Nanobody variants against Q9RW55

The nanobody covers a surface of its target, the protein with UniProt accession Q9RW55, where helices end and give way to loops and strands. All structures and binding outcomes here are computed rather than measured.

Target sequence: PQVEQLARQKMWNLAERFVAGESIESAIQAVQALERDGIAGNLDLLGEFIDSPAKCTEFADDVIKLIEAAHAAGIKPYVSIKLSSVGQGKDENGEDLGLTNARRIIAKAKEYGGFICLDMEDHTRVDVTLEQFRTLVGEFGAEHVGTVLQSYLYRSLGDRASLDDLRPNIRMVKGAYLEPATVAYPDKADVDQNYRRLVFQHLKAGNYTNVATHDERIIDDVKRFVLAHGIGKDAFEFQMLYGIRRDLQKQLAAEGYRVRVYLPYGRDWYAYFSRRIAETP

Starting nanobody: QLQLVESGGGLVQAGGSMRLSCAASGSTFQVIMYWHRQAPGKQRELVAGISGDYNAYDDSVKGRFTISRDNTKNTVYLQMNSLKVEDTAVYYCATSKLRITWHDYWGQGTQVTVSS

This is the structural model for those sequences.
Amino acid sequence: PQVEQLARQKMWNLAERFVAGESIESAIQAVQALERDGIAGNLDLLGEFIDSPAKCTEFADDVIKLIEAAHAAGIKPYVSIKLSSVGQGKDENGEDLGLTNARRIIAKAKEYGGFICLDMEDHTRVDVTLEQFRTLVGEFGAEHVGTVLQSYLYRSLGDRASLDDLRPNIRMVKGAYLEPATVAYPDKADVDQNYRRLVFQHLKAGNYTNVATHDERIIDDVKRFVLAHGIGKDAFEFQMLYGIRRDLQKQLAAEGYRVRVYLPYGRDWYAYFSRRIAETP
Amino acid sequence: QLQLVESGGGLVQAGGSMRLSCAASGSTFQVIMYWHRQAPGKQRELVAGISGDYNAYDDSVKGRFTISRDNTKNTVYLQMNSLKVEDTAVYYCATSKLRITWHDYWGQGTQVTVSS
Repeated sequence: PQVEQLARQKMWNLAERFVAGESIESAIQAVQALERDGIAGNLDLLGEFIDSPAKCTEFADDVIKLIEAAHAAGIKPYVSIKLSSVGQGKDENGEDLGLTNARRIIAKAKEYGGFICLDMEDHTRVDVTLEQFRTLVGEFGAEHVGTVLQSYLYRSLGDRASLDDLRPNIRMVKGAYLEPATVAYPDKADVDQNYRRLVFQHLKAGNYTNVATHDERIIDDVKRFVLAHGIGKDAFEFQMLYGIRRDLQKQLAAEGYRVRVYLPYGRDWYAYFSRRIAETP
Repeated sequence: QLQLVESGGGLVQAGGSMRLSCAASGSTFQVIMYWHRQAPGKQRELVAGISGDYNAYDDSVKGRFTISRDNTKNTVYLQMNSLKVEDTAVYYCATSKLRITWHDYWGQGTQVTVSS
């Protein structure tokens, strides 16, 4: 514990650019600063080692407190959650605590006109997450819950098409998990091309599309695509990470594009920051 | 409630210059600001935007138009130089407030007419 505390202190000086602190108050202040520049927030309470049903429900309670605090501060709540962190998985009676907790979280967000994005995790959770996404859209509406598709997975194009009846709000990401070549493209060029396919197909289907990338070539391709197809700036948004390419974030906002920034916060920031460093050597 | 009032429009010869102003009232002057224009029979288009120290321009006006702001007056400006007949339009000041969802607030507009 003392070695971890010393490492946390040394690492915080490096991490504070990428993490919105440990508290709800610091996260809200970070969103308010972004909003002055015309940039929206995507709040994410970091949680590591949520290893019991009680801790999953406590985590869900803390997400609800965040939603309430954001609303009280004049922020439209937009929060990302991982279903595993709130208890995804059927118990012996066929009940899924994660689904129960997600209902509580989304209901609170809906009360304030807010939105919950269901983060996609590793490939083993895609089926259950999409099933639960369909259930939750049916219960709350697509304006209050969305999900994520990952361009590195072979399945994602088919999954995107299978969801069109929901008119879903989907965040397109490349992918951040170590996946075997049996399920995911090993070559970056294939991932990038599939990313373009996911984004373009979703836009052409008339669905709200979240373009989550810092890749300027892809961003430029999206700009050209929407111009060529008469797709308005109200049909999509760019999403980026806190502390990365603040210049590009502000430039896109000045160009009239919708921009949203992922704002992680919480005491578990050390695990988050270590993972970001490992993913971008 | 936020109100945006444009001024400074009028008639100008091609090649001339004109400065538009947008006075903002009813809110703190820290939100993102834009200029749009709408020519007769055409769709409204973004001309310029400003967010803090960053600004952007439509390709048709780059090098000729400059967006700026005076925080002490809660005012955004559009300096238009080397004006062309195709710049003729109603110019609107606009902003977005994210609190209610990507809601745009618009001024009433000011007419700019560029004669040949």

Numbering runs sequentially along each chain, without an antibody scheme. The starting nanobody is the first lead.

Problem. What does N55F+A56Q, in the binder's CDR2 loop, do?

Solution. Predicted affinity decreases sharply. N55 hydrogen-bonds through its backbone to target Q251, and A56 rests against target A254 and E255, but the variant cannot be placed reliably. Larger side chains may crowd this helix, though neither change is tested alone.

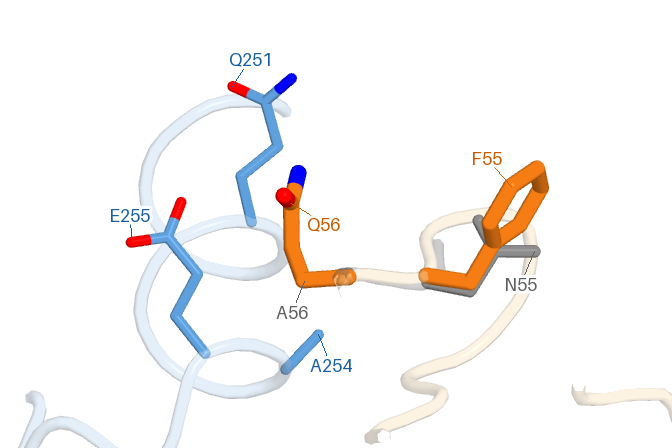
N55F+A56Q near target Q251, A254 and E255, with old side chains gray, new ones orange and target residues blue. Here and below, any dashes link polar atoms that lie close in one sampled model; the text follows the consensus of the predictions, so the two can differ.

Problem. How does G52K+N55S, in the same loop, compare?

Solution. Predicted affinity is about level, and the current lead stays. Position 52 grazes target D37 either way. Hydrogen bonds from binder positions 51 and 55 disappear, perhaps offset by gains that include a salt bridge from binder D53 to target K250.

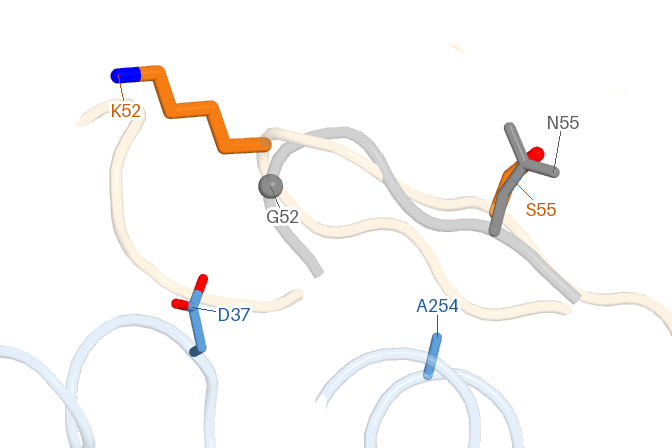
G52K+N55S with target D37 and A254.

Problem. What follows from Y54D, also in CDR2?

Solution. The variant is a far poorer predicted binder. Y54 lies against target D247 and K250, whereas with aspartate no convincing complex emerges. Losing the ring and bringing a negative charge near D247 could both contribute.

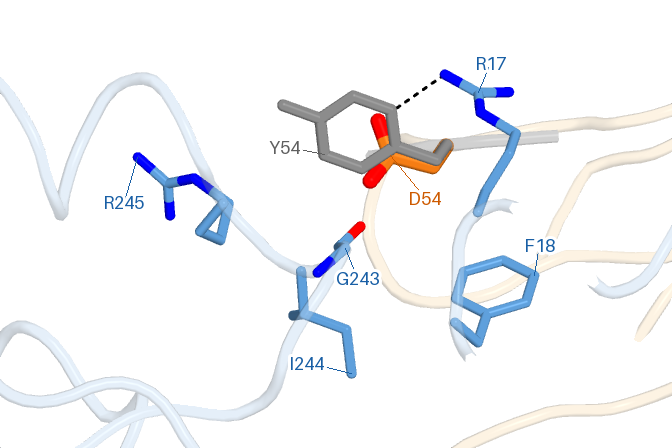
Y54D, with the binders overlaid, near target R17, F18 and R245.

Problem. What about N55T+K97L, spanning CDR2 and CDR3?

Solution. Predicted affinity increases, and this variant becomes the current lead. T55 keeps the backbone hydrogen bond to target Q251, while neither lysine nor leucine at 97 makes lasting contact with the target. The contacts do not explain the gain, and neither change can be credited alone.

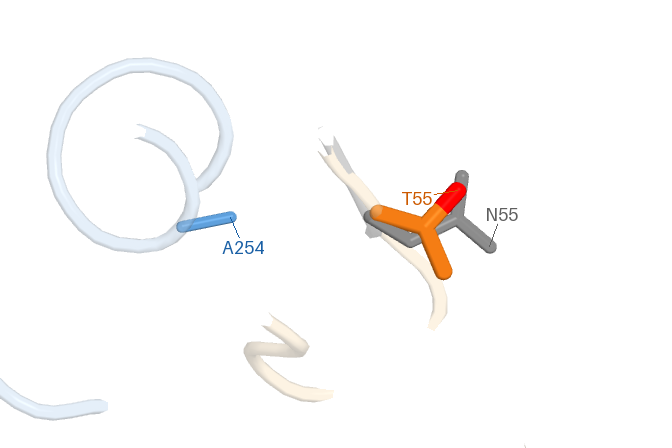
N55T beside target A254.

Problem. How does the complex respond to Y34W in CDR1?

Solution. The change is predicted to destabilize it severely. Y34 hydrogen-bonds to the backbone of target A253 and leans on A254 and G256; with tryptophan, the binder's position becomes uncertain. The larger ring lacks tyrosine's hydroxyl and probably cannot reproduce that fit.

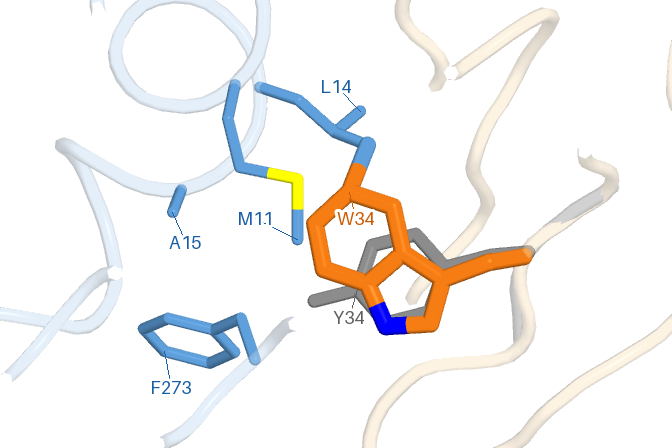
Y34W, with the binders overlaid, near target M11, L14, A15 and F273.

Problem. What happens with G49A+L97K, in CDR2 and CDR3?

Solution. Predicted affinity decreases steeply. G49 just brushes target A254 and L97 has no stable partner, yet the variant finds no dependable binding arrangement. Because the starting design accommodates K97, suspicion falls on the added methyl group at 49, although this trial does not isolate it.

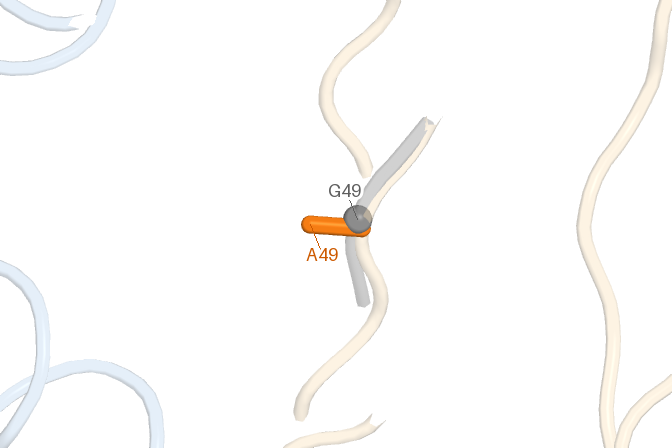
G49A, with the binders overlaid and no target residue close enough to draw.

Problem. Where does S51M, in CDR2, leave the design?

Solution. It is a much poorer predicted binder. S51 hydrogen-bonds to the backbone of target D37 and sits against A254, while the methionine variant has no trustworthy placement. A small hydroxyl-bearing side chain seems to suit this space between two target segments.

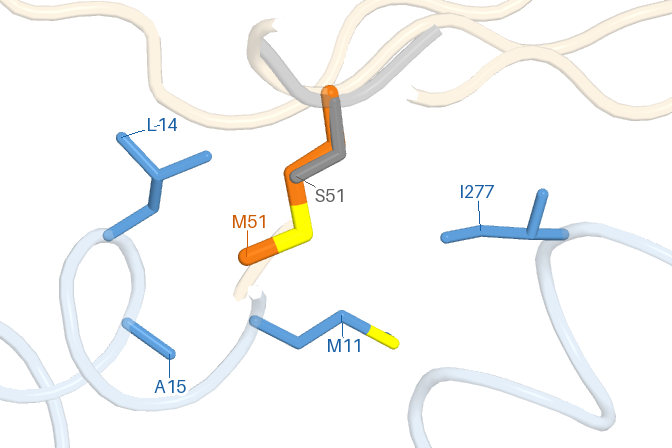
S51M, with the binders overlaid, near target M11, L14, A15 and I277.

Problem. What is the effect of L98I in CDR3?

Solution. Predicted affinity hardly moves, so the current lead keeps leucine. Both isomers nestle against target E35, G38, I39 and A40, suggesting that either hydrophobic shape serves. Elsewhere, binder Q30 gains contact with target R36, while binder I32 loses its backbone bond to R36 and its contact with D37.

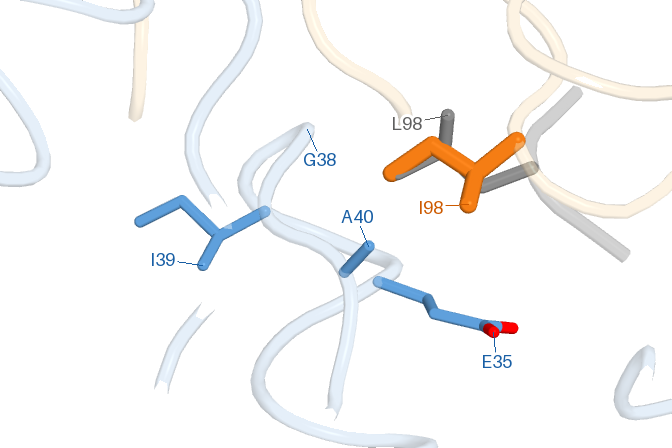
L98I with target E35, G38, I39 and A40.

Problem. How does V31S, in CDR1, fare?

Solution. Predicted affinity increases greatly, and the change is carried forward. Both residues make a backbone-to-backbone hydrogen bond with target R36. Valine also rests on R36, whereas serine lies against target D37 and hydrogen-bonds to it. Giving that acidic residue a hydroxyl partner likely accounts for the gain.

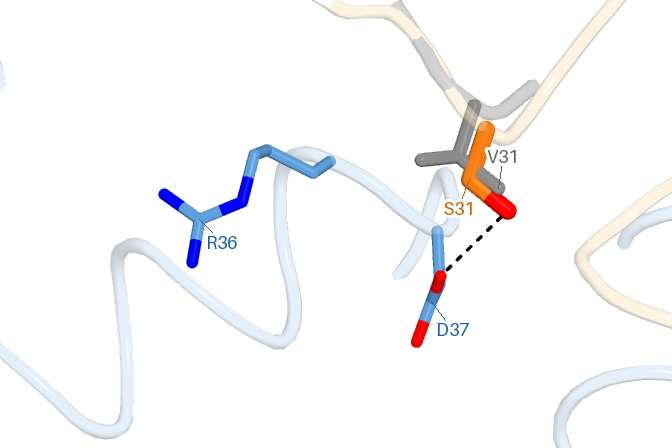
V31S with target R36 and D37.

Problem. What does Y54H do in CDR2?

Solution. It is predicted to destabilize the complex markedly. Tyrosine's contacts with target D247 and K250 give way to an unresolved binding mode. Since histidine and aspartate both fare badly, negative charge cannot be the whole story; tyrosine's larger ring surface probably matters.

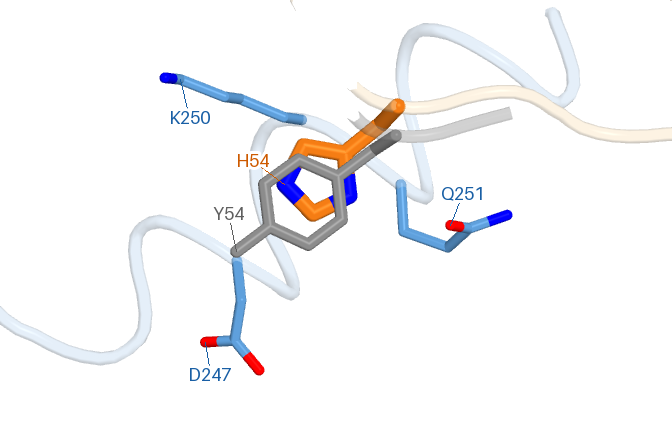
Y54H with target D247, K250 and Q251.

Problem. And I100T, in CDR3?

Solution. This is a better predicted binder and becomes the current lead. I100 only skims target K76, but T100 hydrogen-bonds to it through the binder's backbone, and binder Y54 adds contact with target Q251. The smaller, more polar side chain may help indirectly by letting the loop settle.

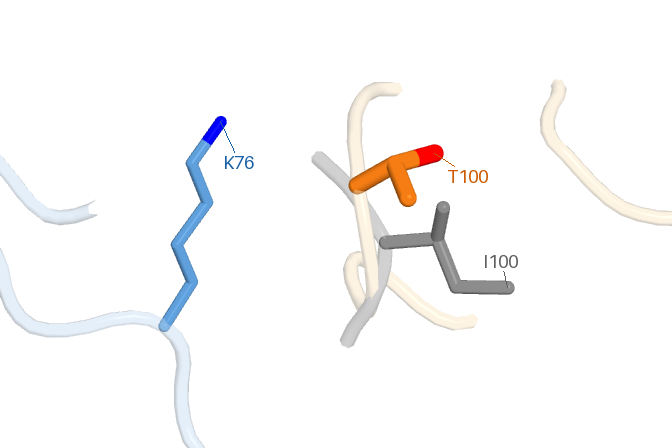
I100T beside target K76.

Problem. What comes of G49Y in CDR2?

Solution. Predicted affinity decreases by a wide margin. Glycine makes only glancing contact with target A254, and with tyrosine the binder has no well-defined position. Together with the trial containing G49A, this suggests there is little room for any side chain here.

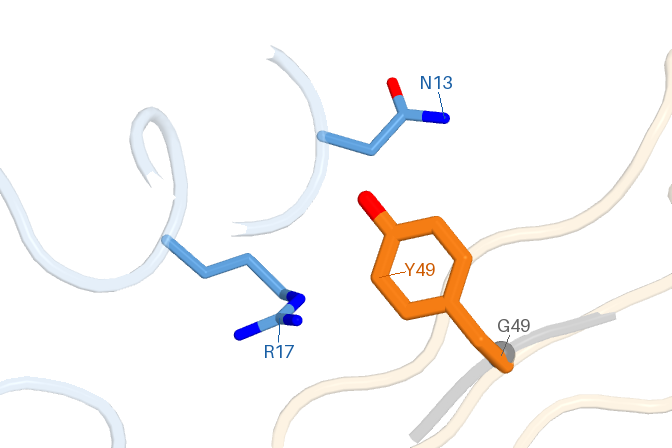
G49Y, with the binders overlaid, near target N13 and R17.

Problem. How does W102D, in CDR3, affect binding?

Solution. The result is a far poorer predicted binder. W102 hydrogen-bonds to the backbone of target G38 and covers A40 and R258. Aspartate instead forms a salt bridge with target K76, and binder R99 gains contacts with target E35 and I75, but binder T100 and T101 lose their hydrogen bonds to K76 and R258. The new interactions apparently cannot replace the broad indole ring.

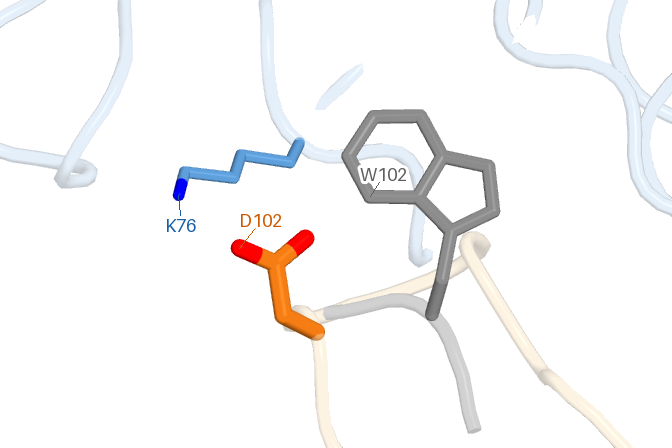
W102D, with the binders overlaid, beside target K76.

Problem. What should we expect of F29K+S96N, in CDR1 and CDR3?

Solution. Predicted affinity decreases, and the current lead stands. Position 29 grazes target R36 either way, while N96 gives up serine's faint contacts with target E35 and G38. Binder R99 gains a hydrogen bond to target G74, but binder T100 and T101 lose theirs. CDR3 may shift, though the two changes cannot be separated.

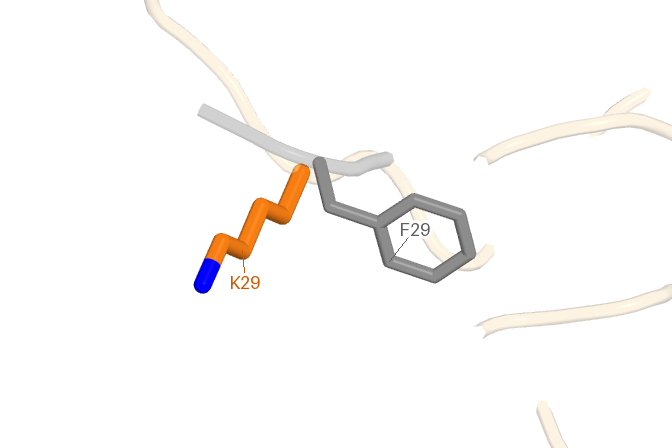
F29K, with no target residue close enough to draw.

The best design of the series carries V31S+N55T+K97L+I100T. It is a far better predicted binder than the start, with a confidently modelled interface.

Its sequence: QLQLVESGGGLVQAGGSMRLSCAASGSTFQSIMYWHRQAPGKQRELVAGISGDYTAYDDSVKGRFTISRDNTKNTVYLQMNSLKVEDTAVYYCATSLLRTTWHDYWGQGTQVTVSS

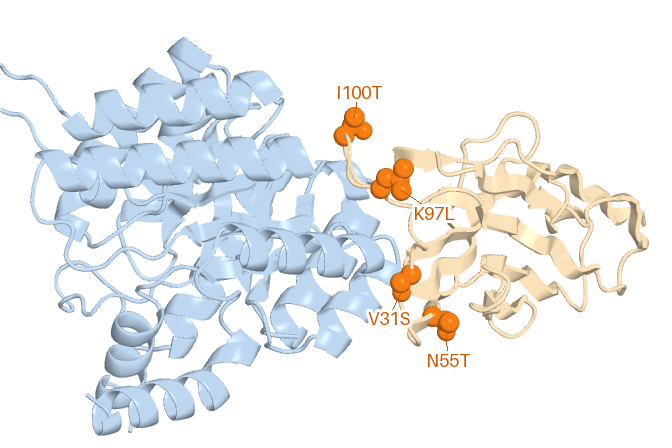
The whole final complex, with the target pale blue, the binder pale orange and side chains differing from the start as orange spheres.

What, then, does this target want? Along target E35 to A40, the predictions favor small hydrogen-bonding serines at binder positions 31 and 51, leucine or isoleucine at 98, and tryptophan at 102, supported by the backbone bond from binder I32. Along target D247 to G256, they favor tyrosines at binder positions 34 and 54, with compact T55 and A56 alongside. Threonine is preferred to isoleucine at binder position 100, near target K76, while binder T101 and H103, never varied, hydrogen-bond to target R258 and G256.

The predictions argue against adding bulk at binder positions 49 or 51, enlarging 55 and 56 together, and giving up Y34, Y54 or W102, even when the replacement offers another ring or a new salt bridge.